The target is an MbtH family protein from Streptomyces.

Target sequence: MSTHPFEDRDGTYHVLVNAENQHSLWPTRITLPAGWEVALRDQSRDRCLEFIEKNWTDMRPKTLSTSSH

Starting antibody Fv, numbered sequentially along its heavy (H:) and light (L:) chains: VH: QVQLVQSGGEVKKPGASVKVSCKASGYTFRIYAISWVRQAPGQGLEWMGWIIPINGNTNYEQKFQGRVTMTTDTSTGTAYMELRSLTSDDTAVYYCARGMVGFLGVSFPSYDQVWGQGTTVTVSS VL: DIQLTQSPDSLAVSLGERATINCKSSQSLLYSPLNENALAWYQQKPGQPPKLLIYWNSYRASGVPDRFSGSGSGTDFTLTISSLQAEDVAVYYCQQYYSTPLTFGGGTKVDIK

The predicted pose of the binder on its target:
């Protein structure tokens, strides 16, 4: 119990992505939150962080935001 | 080894601007948030905002909206905080701190949280 | 915005005795998707940056001795130093990261009696 689930080196995670291309780690044993989809399923923490680094790039324009009127 | 090294102290006149740098090393800069926190002499800690280098998204505390700009240079692994229209109330130590990318883009403290050493900004006439 | 109220503002505790610091939030900090409270505790000594002690209310950060523990839930939280040591003289802050803007408590100064 000394290690938080987001920092468990031996744990498994998903990488989640939302409609704005934001990425998040998610422990595999926790129910998926609404509005997020699995982009990488059931991998090691290191693999998930590598995926985030490679796939969440600053090449995505903020103009995909839907909050503008 | 993870480090955040900040620029040196500065003395400014009211109405000027200051830009504090925070050089990161020992980790993948783009995928961790950088928060900025200040502390006036004898006072508590005040969160100013954060920036997520990978997409440049910022979240500023409302009292600083319009006066603060947070940026990054990913080629050098450096975060910047610029505060404009300085008054004596802005005299403080300014810290950068690394945050973990978490659910819905909220920055979390982590087991090995890292803070810069602080940058003293003095605003006096 | 979520306000954090710390009590007491200061306290003096004899070496080896228990020190108890309270933090009350204006809103629940229970982060339902993880079933965790989004609360941290920091220690700060003069001339130094804050040092993370506790995050997610109950997890000790790197290098933090076992005498530090966090407890509580929802809106009421406690940092306990089970046996105060000389090096524990500092100011302690709670912080919430449930929602932006992130906010800190006003601080609690701990001294040796």
């Amino acid at each position: 119990m000394s290690t938080h689930p987001f920092e468990d080196r031996d744990g498994t995670y998903h990488v989640l992505v939302n409609a704005e291309n934001q990425h998040s780690l998610w422990p595999t044993r926790i129910t998926l939150p609404a509005g997020w989809e699995v982009a990488l399923r059931d991998q090691s923490r290191d693999r998930c962080l590598e995926f985030i680094e490679k796939n969440w790039t600053d090449m995505r324009p903020k103009t995909l935001s839907t909050s503008s009127h | 080894q993870v480090q955040l090294v900040q620029s040196g102290g500065e003395v400014k006149k009211p109405g000027a601007s200051v830009k504090v740098s925070c050089k990161a090393s020992g980790y993948t800069f783009r995928i961790y948030a950088i928060s900025w926190v200040r502390q006036a002499p004898g006072q508590g800690l005040e969160w100013m905002g954060w920036i997520i280098p990978i997409n440049g998204n910022t979240n500023y505390e409302q009292k600083f909206q319009g006066r603060v700009t947070m940026t990054t240079d990913t080629s050098t692994g450096t975060a910047y905080m610029e505060l404009r229209s300085l008054t004596s109330d802005d005299t403080a130590v300014y810290y950068c701190a690394r945050g973990m990318v978490g659910f819905l883009g909220v920055s979390f403290p982590s087991y090995d949280q890292v803070w810069g050493q602080g940058t003293t900004v003095t605003v006096s006439s | 915005d979520i306000q954090l109220t710390q009590s007491p503002d200061s306290l003096a505790v004899s070496l080896g005795e228990r020190a108890t610091i309270n933090c009350k939030s204006s809103q629940s900090l229970l982060y339902s998707p993880l079933n965790e409270n989004a609360l941290a505790w920091y220690q700060q000594k003069p001339g130094q940056p804050p040092k993370l002690l506790i995050y997610w209310n109950s997890y000790r950060a790197s290098g933090v001795p076992d005498r530090f523990s966090g407890s509580g839930s929802g809106t009421d939280f406690t940092l306990t130093i089970s046996s105060l040591q000389a090096e524990d003289v500092a100011v302690y802050y709670c912080q919430q990261y449930y929602s932006t803007p992130l906010t800190f408590g006003g601080g609690t100064k701990v001294d040796i009696k």

All structures, and all verdicts on whether binding rose, fell or held steady, were computed rather than measured.

In trial 1, H:G102V/H:F103V greatly improved the modelled interface. In CDR-H3, H:Gly102 had only grazed the target, whereas valine packed against Trp56 and formed a backbone hydrogen bond with Leu25 (unprefixed residues are the target's). H:Val103 kept the phenylalanine's contact with Trp26 and added Phe6, while H:Gly105 gained a backbone bond to His23. Valine favors an extended backbone, which may have helped the loop lie along this target strand. The variant became the running best.

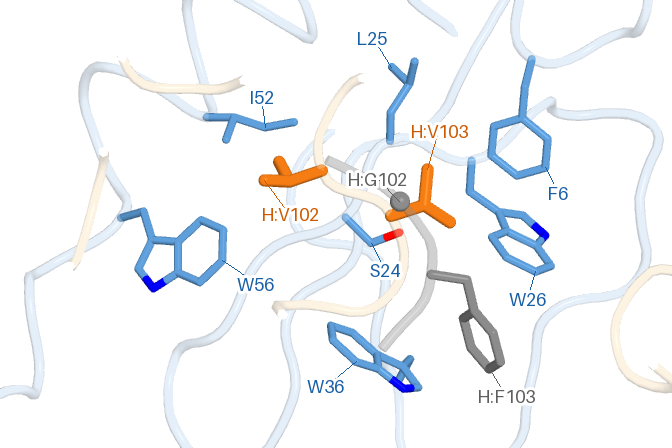
H:G102V/H:F103V near Phe6, Leu25, Trp26 and Trp56, with old side chains gray, new ones orange and target residues blue. In every panel, a dashed line is a polar contact in that particular model; some don't hold up in repeat predictions, and the text doesn't count them.

Trial 2, H:G105R/L:P33L, was predicted to bind much worse. L:Leu33 reached Trp26, but the arginine only skimmed Gln22, the binder shifted, and the backbone bonds to His23 and Leu25 were lost. The loop may have lacked room for a side chain at H:105.

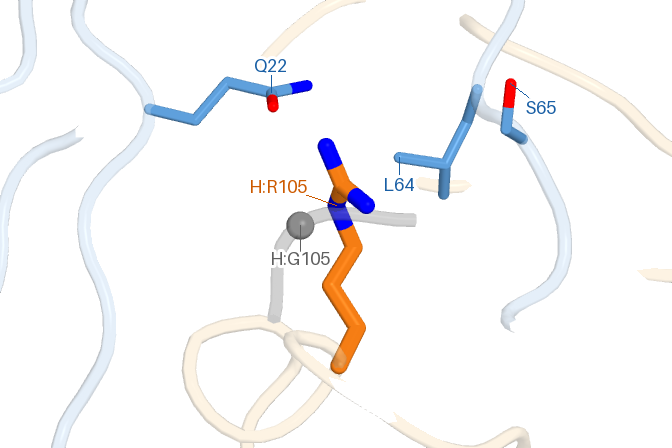
H:G105R near Gln22, Leu64 and Ser65, with the old binder superimposed on the new pose.

The calculation strongly disfavored H:G105Y/L:Y59K in trial 3. The glycine had bonded to His23, and L:Tyr59 in CDR-L2 had rested on Thr3 and His4. The variant could not be placed reliably, so its contacts were unknown.

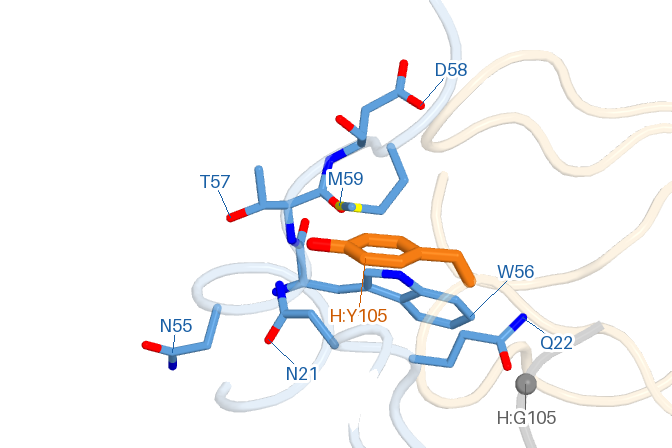
H:G105Y superimposed on the earlier pose, near Asn21, Gln22 and Trp56.

Trial 4, H:R30L/H:V103N, was expected to give a much weaker binder. Leucine gave up the CDR-H1 arginine's salt bridge and hydrogen bond to Glu53. The asparagine bonded to Ser24 and the Leu25 backbone but left Trp26, and the His23 bond disappeared. The new polar contacts apparently did not repay these losses.

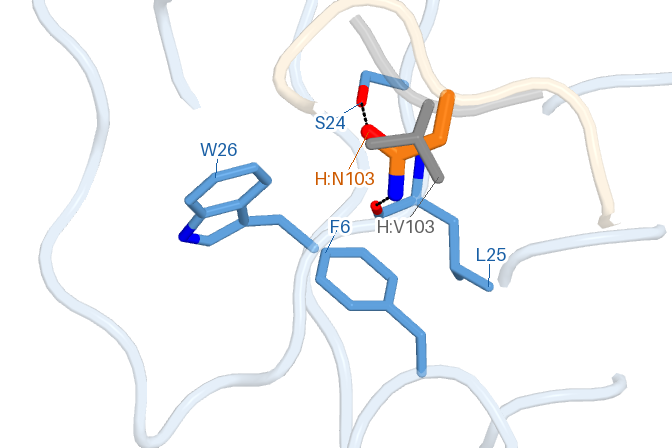
H:V103N among Phe6, Ser24, Leu25 and Trp26.

With H:I31V/L:R60M in trial 5, the modelled interface improved, and both substitutions entered the running best. H:Val31 added Ile52 to the isoleucine's contacts with Leu49 and Glu53 on the target helix, although H:Arg30 lost its salt bridge. Neither residue at L:60 touched the target consistently, and either substitution could have been responsible.

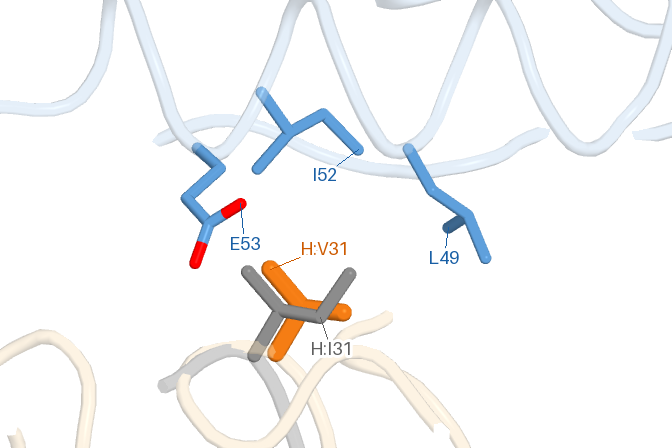
H:I31V beside Leu49, Ile52 and Glu53.

In trial 6, H:I54L/H:V102T made the modelled interface deteriorate sharply. The CDR-H2 leucine kept Trp56 but exchanged Ile52 for Met59. Threonine lost the valine's packing on Ile52 and Trp56 and its bond to Leu25. The two are similar in shape, so the hydroxyl may have suited this nonpolar patch poorly.

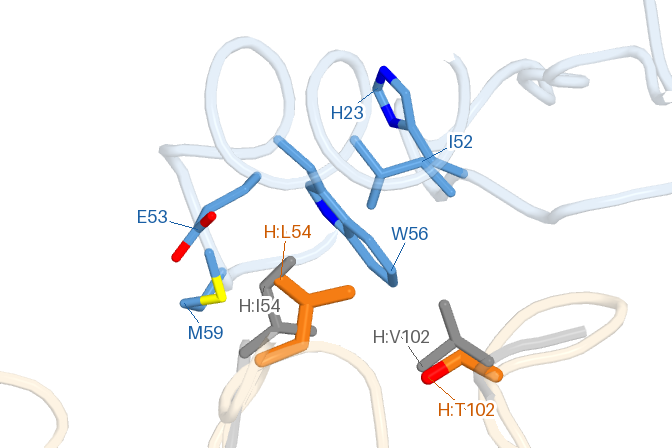
H:I54L/H:V102T near His23, Ile52, Trp56 and Met59.

Trial 7, H:N55F/L:Y59L, was heavily disfavored by the calculation. Phenylalanine packed on Trp56, which the asparagine had only brushed. However, L:Leu59 kept His4 without Thr3, and both L:Glu36 and L:Tyr55 lost contacts with His4. A looser hold on the target's N-terminal loop plausibly outweighed the gain.

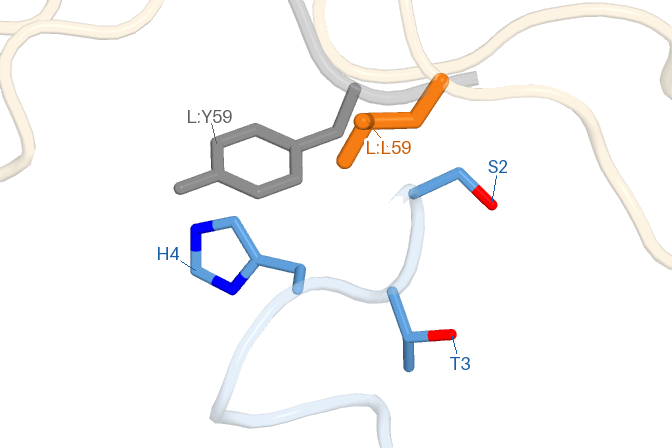
L:Y59L beside Ser2, Thr3 and His4.

Much worse binding was predicted for H:V103W/H:Y111K in trial 8. Tryptophan met Phe6 and Trp26 as valine had, and lysine, like tyrosine, bonded to Glu7, though through its backbone and without a salt bridge. H:Val101 and H:Val102 both lost their hold on Leu25, suggesting that the bulky ring displaced the adjoining loop.

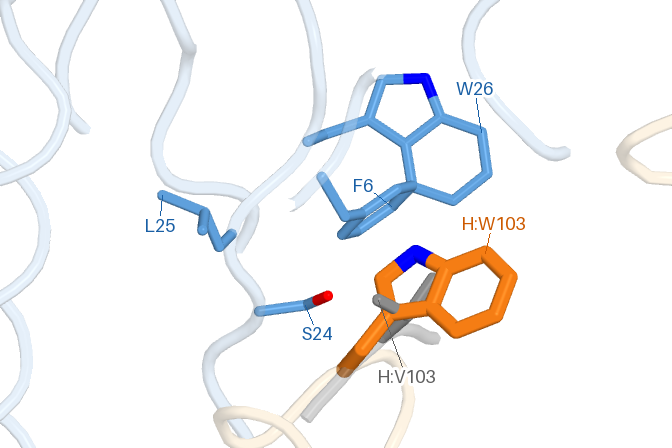
H:V103W among Phe6, Ser24, Leu25 and Trp26.

H:V101I/H:L104F, in trial 9, was expected to be a far weaker binder. Isoleucine added Leu49 to its Leu25 contact, and phenylalanine retained the leucine's partners, Ser24, Trp26, Pro33 and Trp36. Between them, H:Val102 lost its Leu25 bond and Ile52 packing, perhaps through crowding.

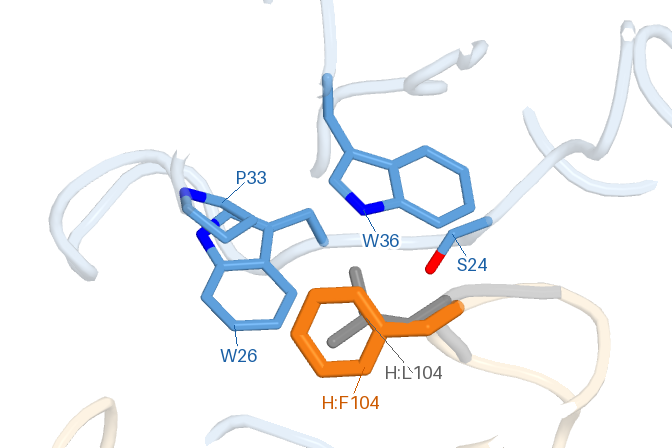
H:L104F beside Ser24, Trp26, Pro33 and Trp36.

In trial 10, H:G105L/L:Y59K was predicted to bind far worse. As in trial 3, replacing the residues that held His23, Thr3 and His4 left no dependable model of the complex. Both trials included L:Y59K, so the loss of glycine could not be blamed alone.

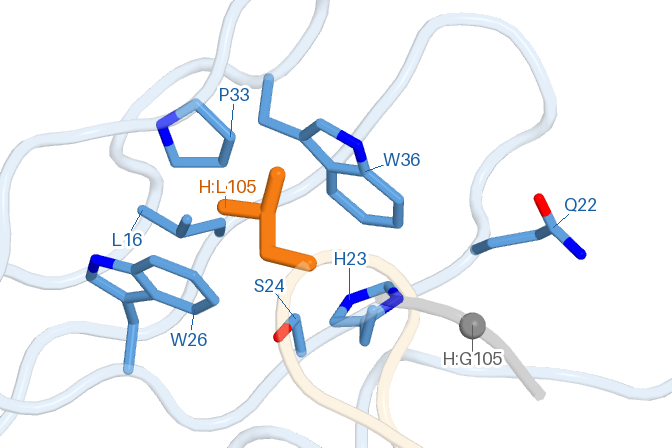
H:G105L superimposed on the earlier pose, near Gln22, His23, Ser24 and Trp36.

The calculation favored H:V31I/H:Y111E in trial 11, making it the running best. The restored H:Ile31 kept Leu49 and Glu53 but not Ile52. H:Glu111 replaced the tyrosine's hydrogen bond to Glu7 with one from its backbone, H:Ser110 also bonded to Glu7, H:Asn55 met Trp56, and H:Val101 moved from Leu25 to Leu49. Glutamate offers no charge attraction to Glu7, so the benefit may have come from this rearrangement. H:Val102 lost its Leu25 bond here too, so that loss alone need not explain earlier setbacks.

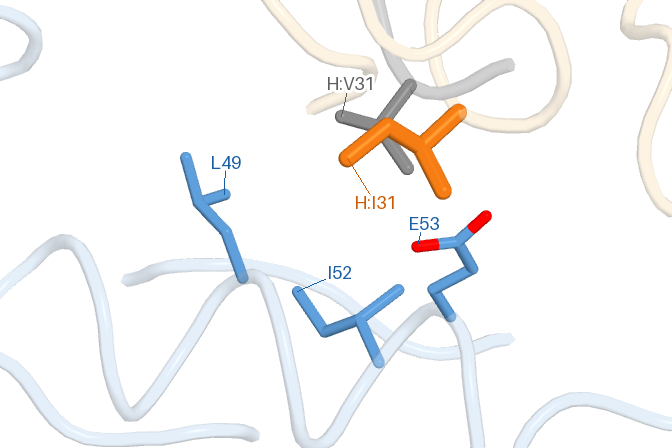
H:V31I beside Leu49, Ile52 and Glu53.

Trial 12, L:Y31W/L:E36D, left predicted binding about the same, and neither substitution was kept. The CDR-L1 tryptophan reached Phe6 and Trp26 where tyrosine had made no lasting contact, and aspartate preserved the glutamate's bond to His4. Losing the H:Asn55 packing and the bond from L:Trp56 to His4 may have offset the gain.

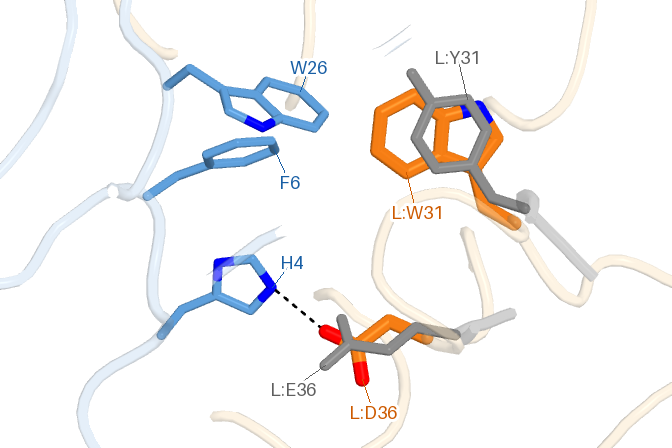
L:Y31W/L:E36D near His4, Phe6 and Trp26.

With H:I31N/L:W56Q in trial 13, the modelled interface deteriorated greatly, and no reliable placement emerged. H:Ile31 had packed on Leu49 and Glu53, while L:Trp56 had covered His4 and Phe6 and bonded to His4. The polar amides probably could not replace those nonpolar surfaces.

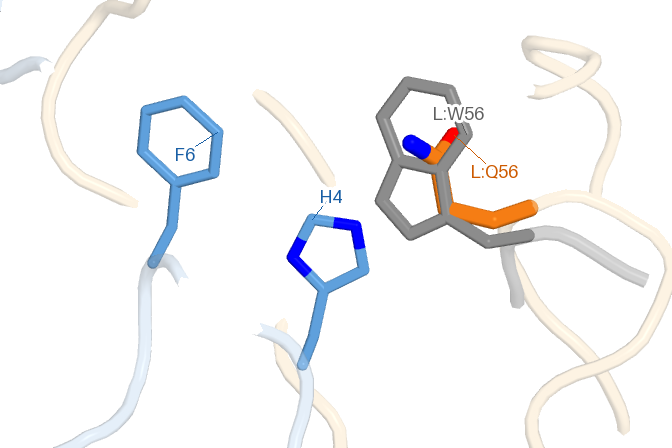
L:W56Q with His4 and Phe6.

Trial 14, H:G105S/H:S110D, was expected to yield a much weaker binder. Serine bonded to Gln22, which the glycine by now only grazed. Aspartate, however, replaced a hydrogen bond to Glu7 with a nearby negative charge, and H:Glu111 and L:Tyr55 lost their Glu7 bonds too, consistent with repulsion.

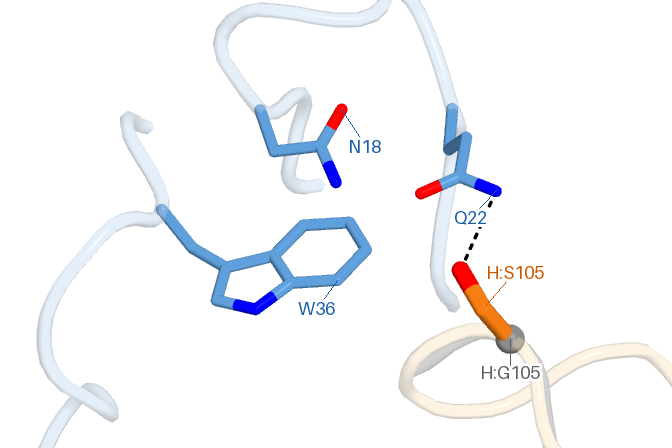
H:G105S near Asn18, Gln22 and Trp36.

In trial 15, H:G105D/H:P109G was strongly disfavored by the calculation. Neither position made much contact before or after, yet the binder shifted, bringing H:Asp112 near the like-charged Glu7 and breaking the same bonds to it. Removing a flexible glycine and a rigid proline may have reshaped the loop.

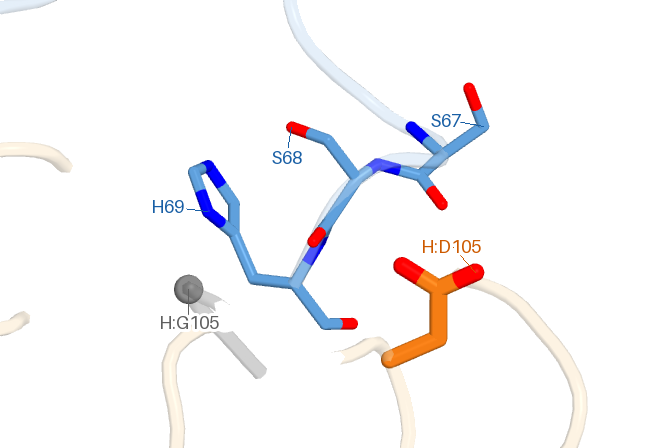
H:G105D near Ser67, Ser68 and His69, with the old binder superimposed on the new pose.

H:A33G/L:Y31W was roughly neutral in the calculation in trial 16, and the running best stood. Neither residue at H:33 engaged the target steadily, while the tryptophan added packing on Phe6. Again, extra contact from L:31 brought no evident benefit.

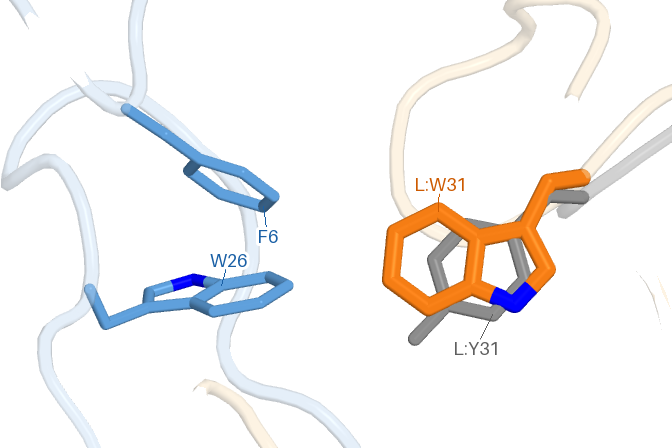
L:Y31W near Phe6 and Trp26.

Trial 17, H:L104W/L:P33F, was predicted to bind about as well as the running best and was not adopted. Tryptophan kept the leucine's backbone bond to Ser24 and its packing on Trp26, Pro33 and Trp36, while phenylalanine replaced proline against Trp26. Gains elsewhere, including L:Leu34 on Trp26, may have balanced the loss of H:Phe108 packing on Phe6.

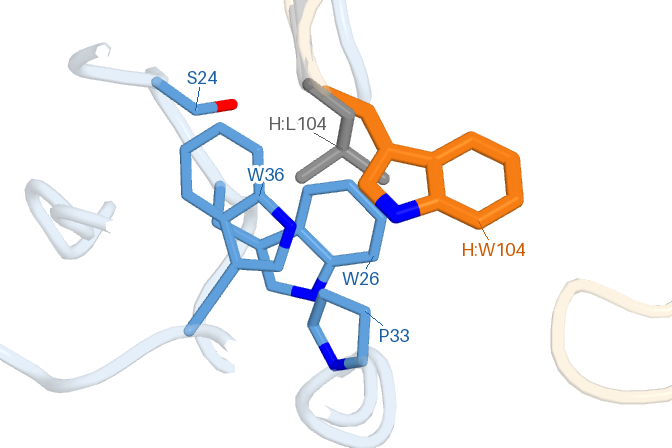
H:L104W beside Ser24, Trp26, Pro33 and Trp36.

The best design overall came from trial 11. It differed from the start by H:G102V/H:F103V/H:Y111E/L:R60M and was predicted to bind far better, with a confidently modelled interface.

Final sequence: VH: QVQLVQSGGEVKKPGASVKVSCKASGYTFRIYAISWVRQAPGQGLEWMGWIIPINGNTNYEQKFQGRVTMTTDTSTGTAYMELRSLTSDDTAVYYCARGMVVVLGVSFPSEDQVWGQGTTVTVSS VL: DIQLTQSPDSLAVSLGERATINCKSSQSLLYSPLNENALAWYQQKPGQPPKLLIYWNSYMASGVPDRFSGSGSGTDFTLTISSLQAEDVAVYYCQQYYSTPLTFGGGTKVDIK

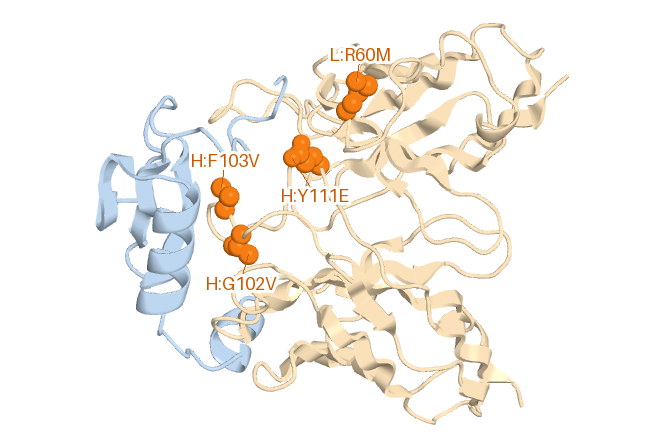
The final complex, with the target pale blue, the binder pale orange and side chains that differ from the start as orange spheres.

The predictions favored nonpolar coverage of Phe6, Trp26, Pro33 and Trp36, supplied by H:Met100, H:Val103, H:Leu104, H:Phe108, L:Pro33 and L:Leu34. The largest gain came with paired valines at H:102 and H:103, whereas larger aromatics around this patch brought no advantage. Near the helix, the favored design set aliphatic H:Ile31 and H:Val101 against Leu49, H:Ile54 against Trp56, and positive H:Arg30 against Glu53. His4 was held by aromatic L:Tyr55, L:Trp56 and L:Tyr59 plus acidic L:Glu36, and Glu7 by hydrogen bond donors: H:Ser110, L:Tyr55 and the H:111 backbone.

Because substitutions came in pairs, rules for single positions remain inferences. Within that limit, the predictions favored keeping glycine at H:105 and avoiding polar residues at H:102 and H:103, great bulk at H:103, a negative charge at H:110, and removal of the aromatic rings around His4.